Antibody substitutions against a Bacillaceae glycosyltransferase

The target was a glycosyltransferase from Bacillaceae, possibly a single domain of it: MKVSIITCTIRDQFMENVFRNYKQQQWDEKELIIILNKDELNLSKWQKEAENYQNVRVFQLHEGATLGDCLNFGILKANYDYIAKFDDDDCYGPNYLLNSMKAFENDDVFIIGKSSYYVYFTNKKH

The starting antibody Fv, with VH and VL each numbered sequentially: VH: EVQLVESGAEVKKPGSSVKVSCKASGGTFSNYVDTWVRQAPGQGLEWVGGFDSTRGTTNYAQKFQGRVTITADESTSTAYMELTSLTSEDTAVYYCARRDGFYGNLQYPWGQGTLVTVSS VL: DIQLTQSPSSLSASVGDRVTITCQASQDVSINLNWYQQKPGKAPNLLIYDAIAFRTGVPSRFRGSGSGTDFTFTISSLQPEDIATYYCQQTYSDISTFGQGTRLEIK

Here is the predicted structure of the unmutated complex.
């Protein structure tokens, strides 16, 4: 099972946290899709940092785009069927994906959330 | 940074063929997509065809099917577009472009354009 | 092949104006629509890809929107250097196509 992690952010200051949350996941088959939702964010800086990790892509959308627009864009760019949303300012421990994917084994179609987060299952989009 | 340099301008007679080259330098793409676009004088952009190195597939616009061949020589980092059975309607500037096969970290260099003139 | 129709074919606007160009596809192309700027004598330059995403270095006054068949490109405050012809391109199909272009002039 392969997971696409989507992170939307409006703040450069959480860059280290976003990459740390991704790197530390005990799940080998993953990708990270970062969506910068503010015009002033430095796209080049995020893209250069992404080169230090496997399977990370960075996009920039206008600050007028809603969180829903950003998530929908990320889902359309996703290469994998399982979608996880990581917030830029939260901590996702090393076993977060592992534990979330265990919940999948018990259900056919899954949206797995705690108070502000979801795991989505999706058909291949393109 | 990758740069694309195209071959020089050509003058051709109707019924002949032309082969335009596009040499990449300043970097490598492990996986890439090549695109060929033409523009007749005073007209808009027209997609001619493309090559996807990852899938090994080549696609051509329907109007060029059977007359165009797009290839790449990875040993010389050079792409080619050959157009046969030329008519005066093929007079245009021909551009090559190459992008990384992965999205999100997009580098998309374009060649300077090659003028092909078809006249008797 | 998927046909793209741009509107208008040409327009003239003043510095500081909001400029809007539309692109309509003959069938659903999802978000796989790009916008290019081309200045005279130069190769096309990609500004917006996948309907709404922009490249490093593209000024934020350039914006894209839409999905499916109806797409819009907007310049929020026109600058003198924005004189160019603008093209949409769909990359949804393995056989790509361009719109006919929109020539933009400054009054």

All structures and all gains or losses in binding were computed predictions, unconfirmed by experiment.

Design 1. The substitution VL p.Phe54Gln, in CDR-L2, was predicted to be very harmful. Phe54 had lain against target Gln60, Leu61 and His62, where a strand runs into a loop, and its backbone had hydrogen-bonded to that of Gln60. With glutamine, no reliable binding pose emerged. Glutamine can offer the same backbone bond, so the likelier cause was the loss of the broad aromatic face. The starting antibody remained the running best.

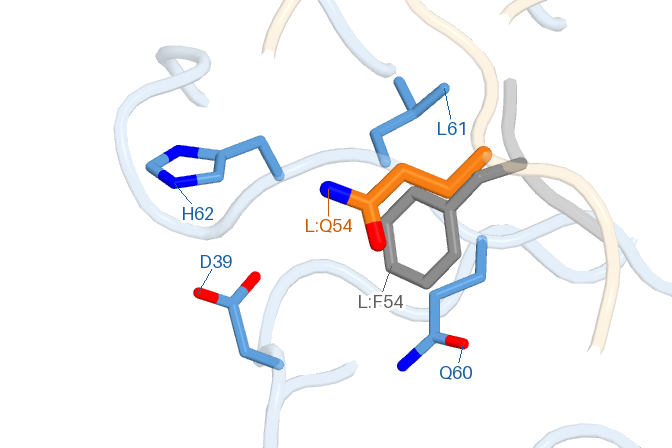
VL p.Phe54Gln near target Asp39, Gln60, Leu61 and His62, with the old side chain gray, the new one orange and target residues blue. Throughout, dashed lines are the polar contacts of just the one model drawn; the description keeps to bonds found in a majority of the models.

Design 2. With VH p.Asn105Ile, in CDR-H3, the design came out behind in the prediction. Asn105 had only grazed target Gln47, Val56, Arg57 and Val58. Isoleucine kept no consistent contact, although VH Phe102 gained packing on target Asn55. A branched, nonpolar side chain may have suited this loop less well, but such faint contacts gave no firm explanation. The substitution was dropped.

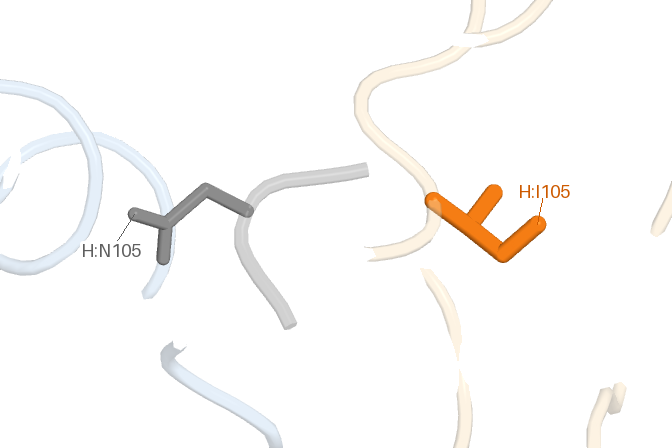
VH p.Asn105Ile, with the earlier binder laid onto the new pose and no target residue near enough to draw.

Design 3. At the adjacent position, VH p.Gly104Leu fell far behind in the prediction and was discarded. Gly104 had lightly touched target Gln47 and the strand residues Arg57, Val58 and Phe59, whereas the variant could not be placed on the target with confidence. Glycine takes little room and allows backbone angles that other residues resist, and leucine may have removed either advantage.

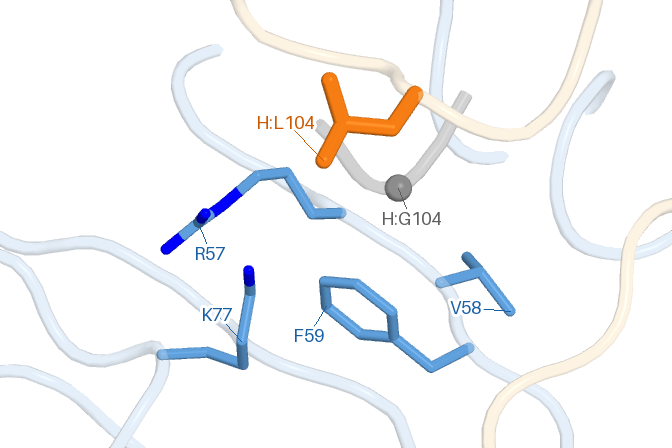
VH p.Gly104Leu laid onto the earlier pose, beside target Arg57, Val58, Phe59 and Lys77.

Design 4. VL p.Asp50Glu, in CDR-L2, was predicted to be strongly harmful. Asp50 had rested on Phe73 and formed a salt bridge with Lys77, both on a target helix. Glutamate retained the charge but yielded no dependable pose. Its extra methylene presumably displaced the carboxylate or crowded Phe73, suggesting that length mattered as well as charge. Aspartate was kept.

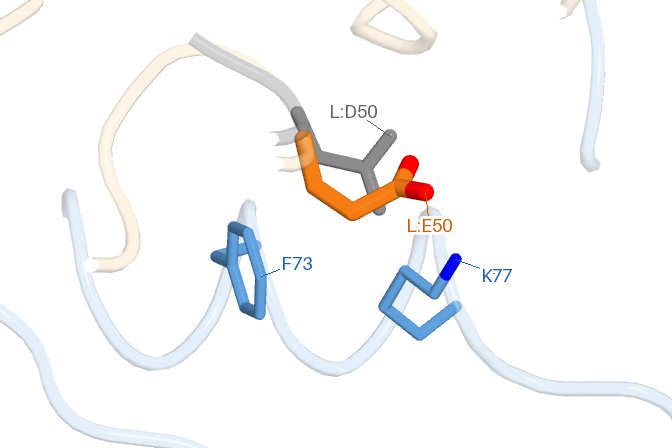
VL p.Asp50Glu beside target Phe73 and Lys77.

Design 5. The combination of VH p.Leu106Glu with VL p.Ser30Asn, p.Ile52Pro and p.Ala53Ile came out far behind in the prediction. VL Ile52 had packed against target Leu61 and Phe73, and VL Ala53 against Phe73. VH Leu106 had merely brushed target Gln47, and VL Ser30 had no lasting contact. No convincing complex was obtained. Proline could have distorted CDR-L2, and isoleucine could have overfilled the space left by alanine, but no single substitution could be blamed. None was retained.

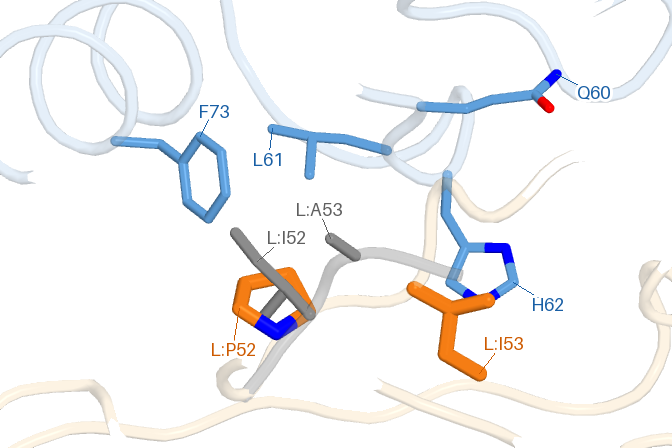
VL p.Ala53Ile and p.Ile52Pro laid onto the earlier pose, near target Gln60, Leu61, His62 and Phe73.

Design 6. VH p.Gly104Tyr, together with VL p.Tyr49Phe, p.Ile52Thr and p.Phe54Ser, was predicted to be very harmful. The pose again became uncertain. The set removed a hydroxyl from framework Tyr49, which had packed on target Phe59, and put small polar groups where Ile52 and Phe54 had covered target Leu61. It also added bulk at VH Gly104, close to the target strand. The result agreed with designs 1 and 3 without separating the causes, and the running best was unchanged.

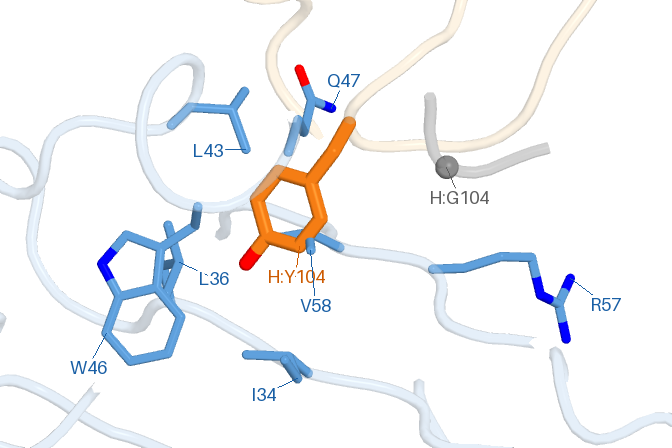
VH p.Gly104Tyr laid onto the earlier pose, among target residues including Leu43, Trp46, Gln47, Arg57 and Val58.

Design 7. On its own, VL p.Ala53Val put the design far behind in the prediction. The methyl group of Ala53 had sat against target Phe73, and valine left no trustworthy pose. The simplest inference was a tight space with no room for branching, which would also fit the isoleucine in design 5. Alanine stayed.

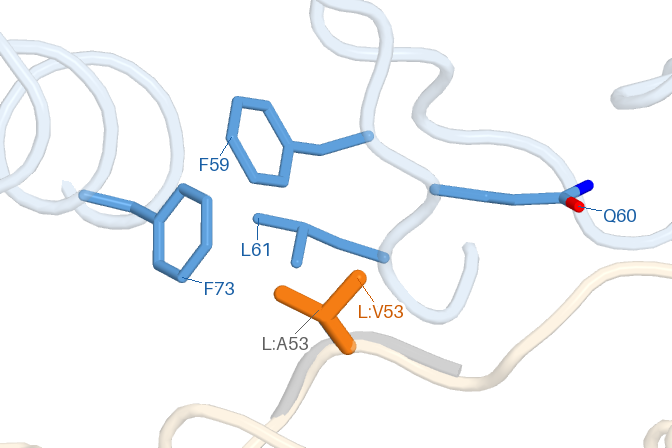
VL p.Ala53Val laid onto the earlier pose, near target Phe59, Gln60, Leu61 and Phe73.

Design 8. VL p.Ile52Leu was predicted to be helpful, and this design became the running best. Leucine packed against target Leu61 and Phe73, just as isoleucine had, so the contacts alone did not explain the gain. The two isomers differ in where they branch, and moving the branch away from the backbone may have improved the fit to this hydrophobic patch between strand and helix.

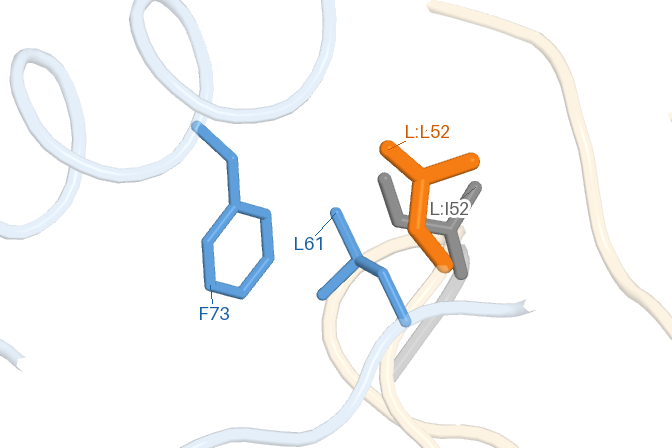
VL p.Ile52Leu beside target Leu61 and Phe73.

Design 9. Adding VL p.Phe54Trp brought the design out ahead in the prediction. In the running best, Phe54 had packed on target Gln60 and Leu61. Tryptophan kept the packing and the backbone hydrogen bond with Gln60, gave up Leu61, and reached the loop residues Asp39 and His62. Unlike glutamine, the indole preserved a flat aromatic surface, and its wider span probably accounted for the benefit. It was carried forward with Leu52.

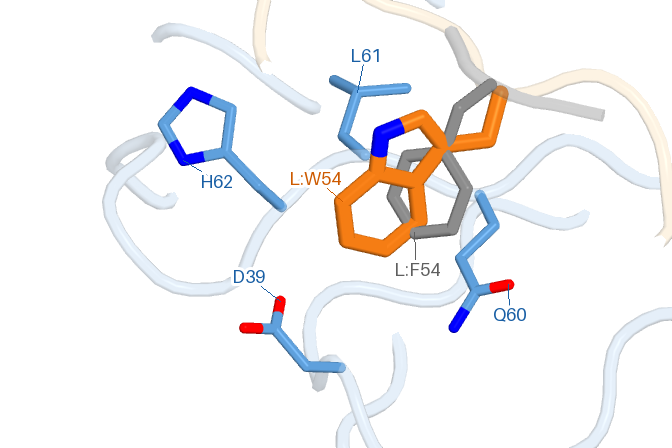
VL p.Phe54Trp near target Asp39, Gln60, Leu61 and His62.

Design 10. The prediction for VL p.Arg55Gln, also in CDR-L2, was that it would be helpful. Both arginine and glutamine made only marginal contact with target Leu43, leaving the improvement unexplained by any direct interaction. Removing a positive charge or a long, flexible side chain might have acted indirectly. Gln55 joined Leu52 and Trp54 in the running best.

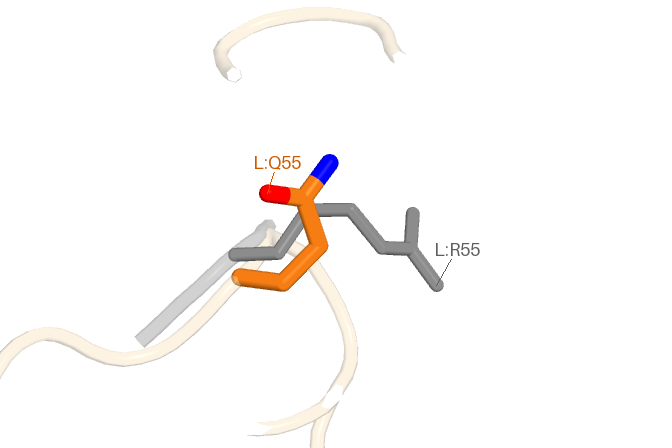
VL p.Arg55Gln, with no target residue close enough to be drawn.

Design 11. VL p.Thr56Lys came out behind in the prediction and was not kept. Thr56, in CDR-L2, had hydrogen-bonded to Gln47 on a target helix. Lysine lost that bond and only skimmed Leu43, Ser44 and Gln47. Threonine holds its hydroxyl close to the backbone, which apparently suited this partner better than an amine at the end of a mobile chain.

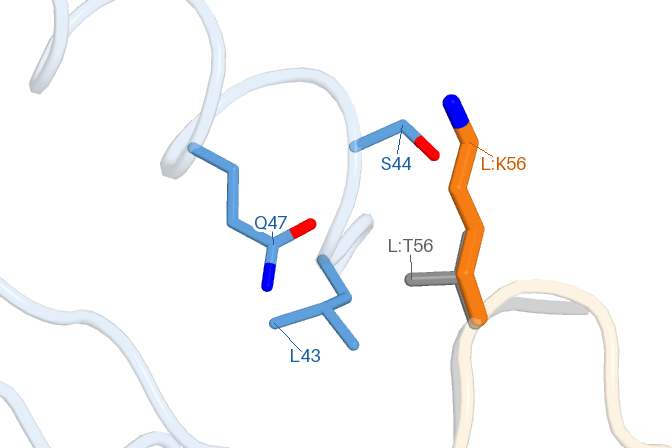
VL p.Thr56Lys near target Leu43, Ser44 and Gln47.

Design 12. In CDR-L1, VL p.Ile31Thr was predicted to be harmful. Ile31 had packed on target Phe73 and Leu76, whereas the smaller, more polar threonine scarcely reached Leu76. Hydrogen bonds appeared elsewhere, from the backbone of VH Phe102 to target Arg57 and from that of VL Gly64 to target His62. They seemingly did not repay the lost hydrophobic cover on the helix, and isoleucine was retained.

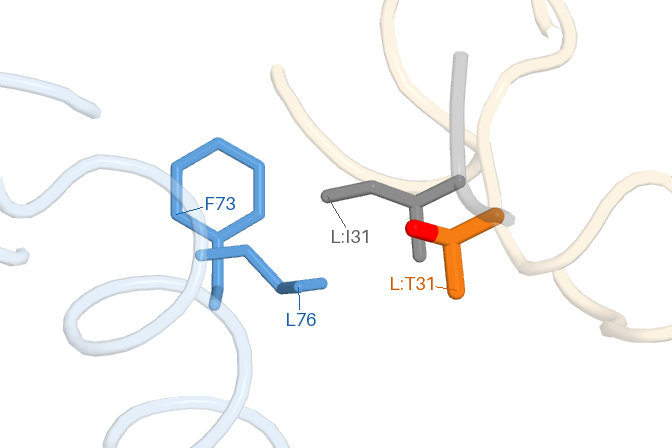
VL p.Ile31Thr beside target Phe73 and Leu76.

Design 13. The design carrying VL p.Leu52Glu finished behind the running best in the prediction. Leu52 had by then been packing on target Leu61, while glutamate touched both Leu61 and Phe73. Wider contact was therefore no guarantee of better predicted binding. A carboxylate against nonpolar side chains sheds water without gaining a charged partner, which probably outweighed the packing. Leucine remained.

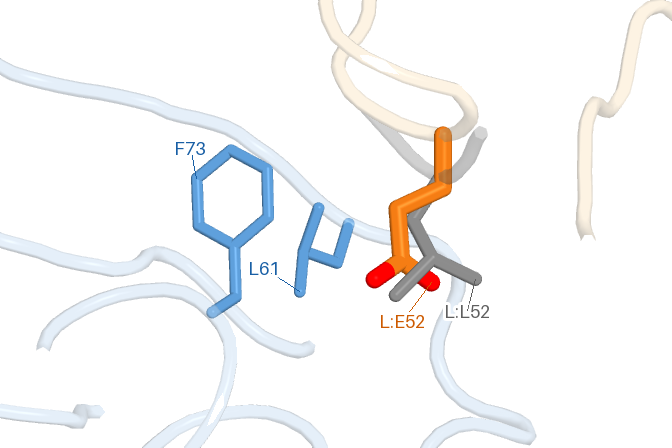
VL p.Leu52Glu beside target Leu61 and Phe73.

Design 14. VL p.Asp50Trp was predicted to be severely harmful and was set aside. Aspartate had still been touching target Phe73 and pairing with Lys77, but the tryptophan variant had no well-defined pose. The indole removed the charge and added considerable bulk. Taken with design 4, this suggested a site with little tolerance for anything larger than aspartate.

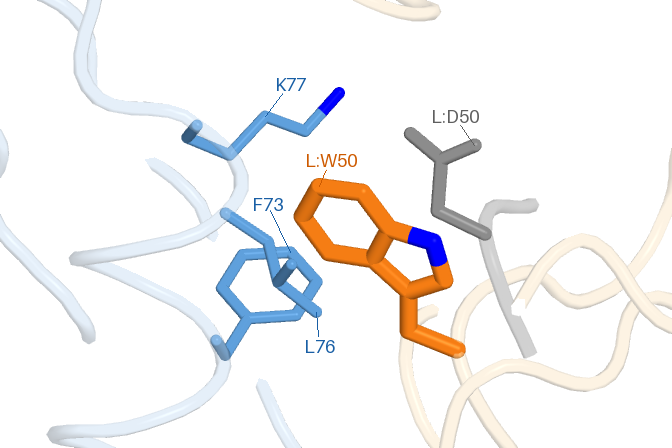
VL p.Asp50Trp near target Phe73, Leu76 and Lys77.

Design 15. With VL p.Ser30Arg, in CDR-L1, the design came out behind in the prediction. Ser30 had made glancing contact with target Leu76 in the running best, and arginine found no steady partner. A positive charge near the helix bearing Lys77 might have been unfavorable, although the contacts did not establish this. Serine was kept.

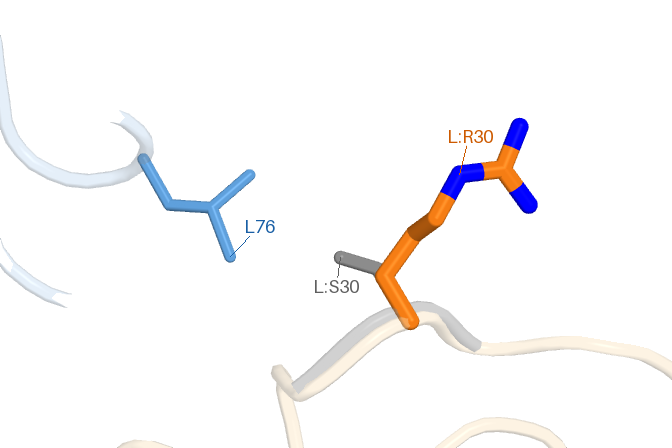
VL p.Ser30Arg near target Leu76.

Design 16. VH p.Arg99Ser, combined with VL p.Leu33Phe, p.Trp54Tyr and p.Ile95Thr, was predicted to be helpful. Only VL position 54 was in steady contact with the target; the others, in CDR-H3, CDR-L1 and CDR-L3 respectively, lacked such contact before and after. Tyrosine kept the backbone bond with target Gln60 and the packing on Gln60 and His62, while exchanging Asp39 for Leu61. VH Phe102 gained packing on target Val56, and VH Tyr103 packed on Phe59 and hydrogen-bonded to the backbone of Val58. A salt bridge between VL Arg63 and target Asp39 was lost. CDR-H3 may have settled more closely on the strand, but the credit could not be assigned to any one substitution. All four were kept.

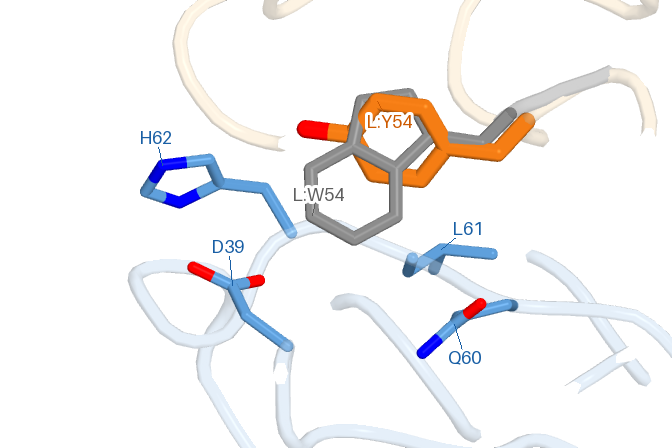
VL p.Trp54Tyr near target Asp39, Gln60, Leu61 and His62.

Design 16 was the best overall and came out far ahead of the starting antibody in the prediction, with a confidently modelled interface. It differed from the start by VH p.Arg99Ser and VL p.Leu33Phe, p.Ile52Leu, p.Phe54Tyr, p.Arg55Gln and p.Ile95Thr.

Its sequence was: VH: EVQLVESGAEVKKPGSSVKVSCKASGGTFSNYVDTWVRQAPGQGLEWVGGFDSTRGTTNYAQKFQGRVTITADESTSTAYMELTSLTSEDTAVYYCARSDGFYGNLQYPWGQGTLVTVSS VL: DIQLTQSPSSLSASVGDRVTITCQASQDVSINFNWYQQKPGKAPNLLIYDALAYQTGVPSRFRGSGSGTDFTFTISSLQPEDIATYYCQQTYSDTSTFGQGTRLEIK

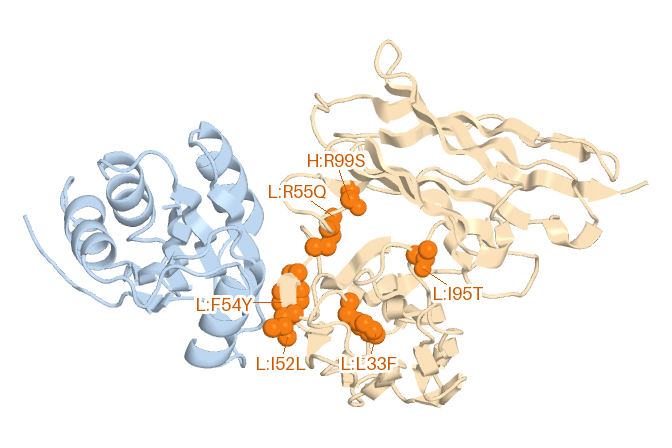
The whole final complex, with the target pale blue, the binder pale orange and side chains that differ from the start shown as orange spheres.

On this target, the predictions favored close-fitting cover of the patch formed by Leu61, Phe73 and Leu76. VL supplied it with hydrophobic Ile31 and Leu52 and a small Ala53, alongside a short, acidic Asp50 paired with target Lys77. They also favored an aromatic residue at VL 54, with its backbone bonded to target Gln60, and a short hydrogen-bonding side chain such as threonine at VL 56, facing target Gln47. VH Phe102 and Tyr103 and VL Tyr49 laid aromatic rings along the target from Asn55 to Phe59, while VL framework Ser60 and Arg63 met the loops at Asp39 and His62, although none of these was varied alone.

The predictions disfavored added bulk at VL 50, VL 53 and VH 104, a nonaromatic polar residue at VL 31 or VL 54, and a negative charge at VL 52. Long basic side chains at VL 30 and VL 56 and isoleucine at VH 105 were also disfavored. Even conservative substitutions could be costly in the prediction where the fit appeared tight.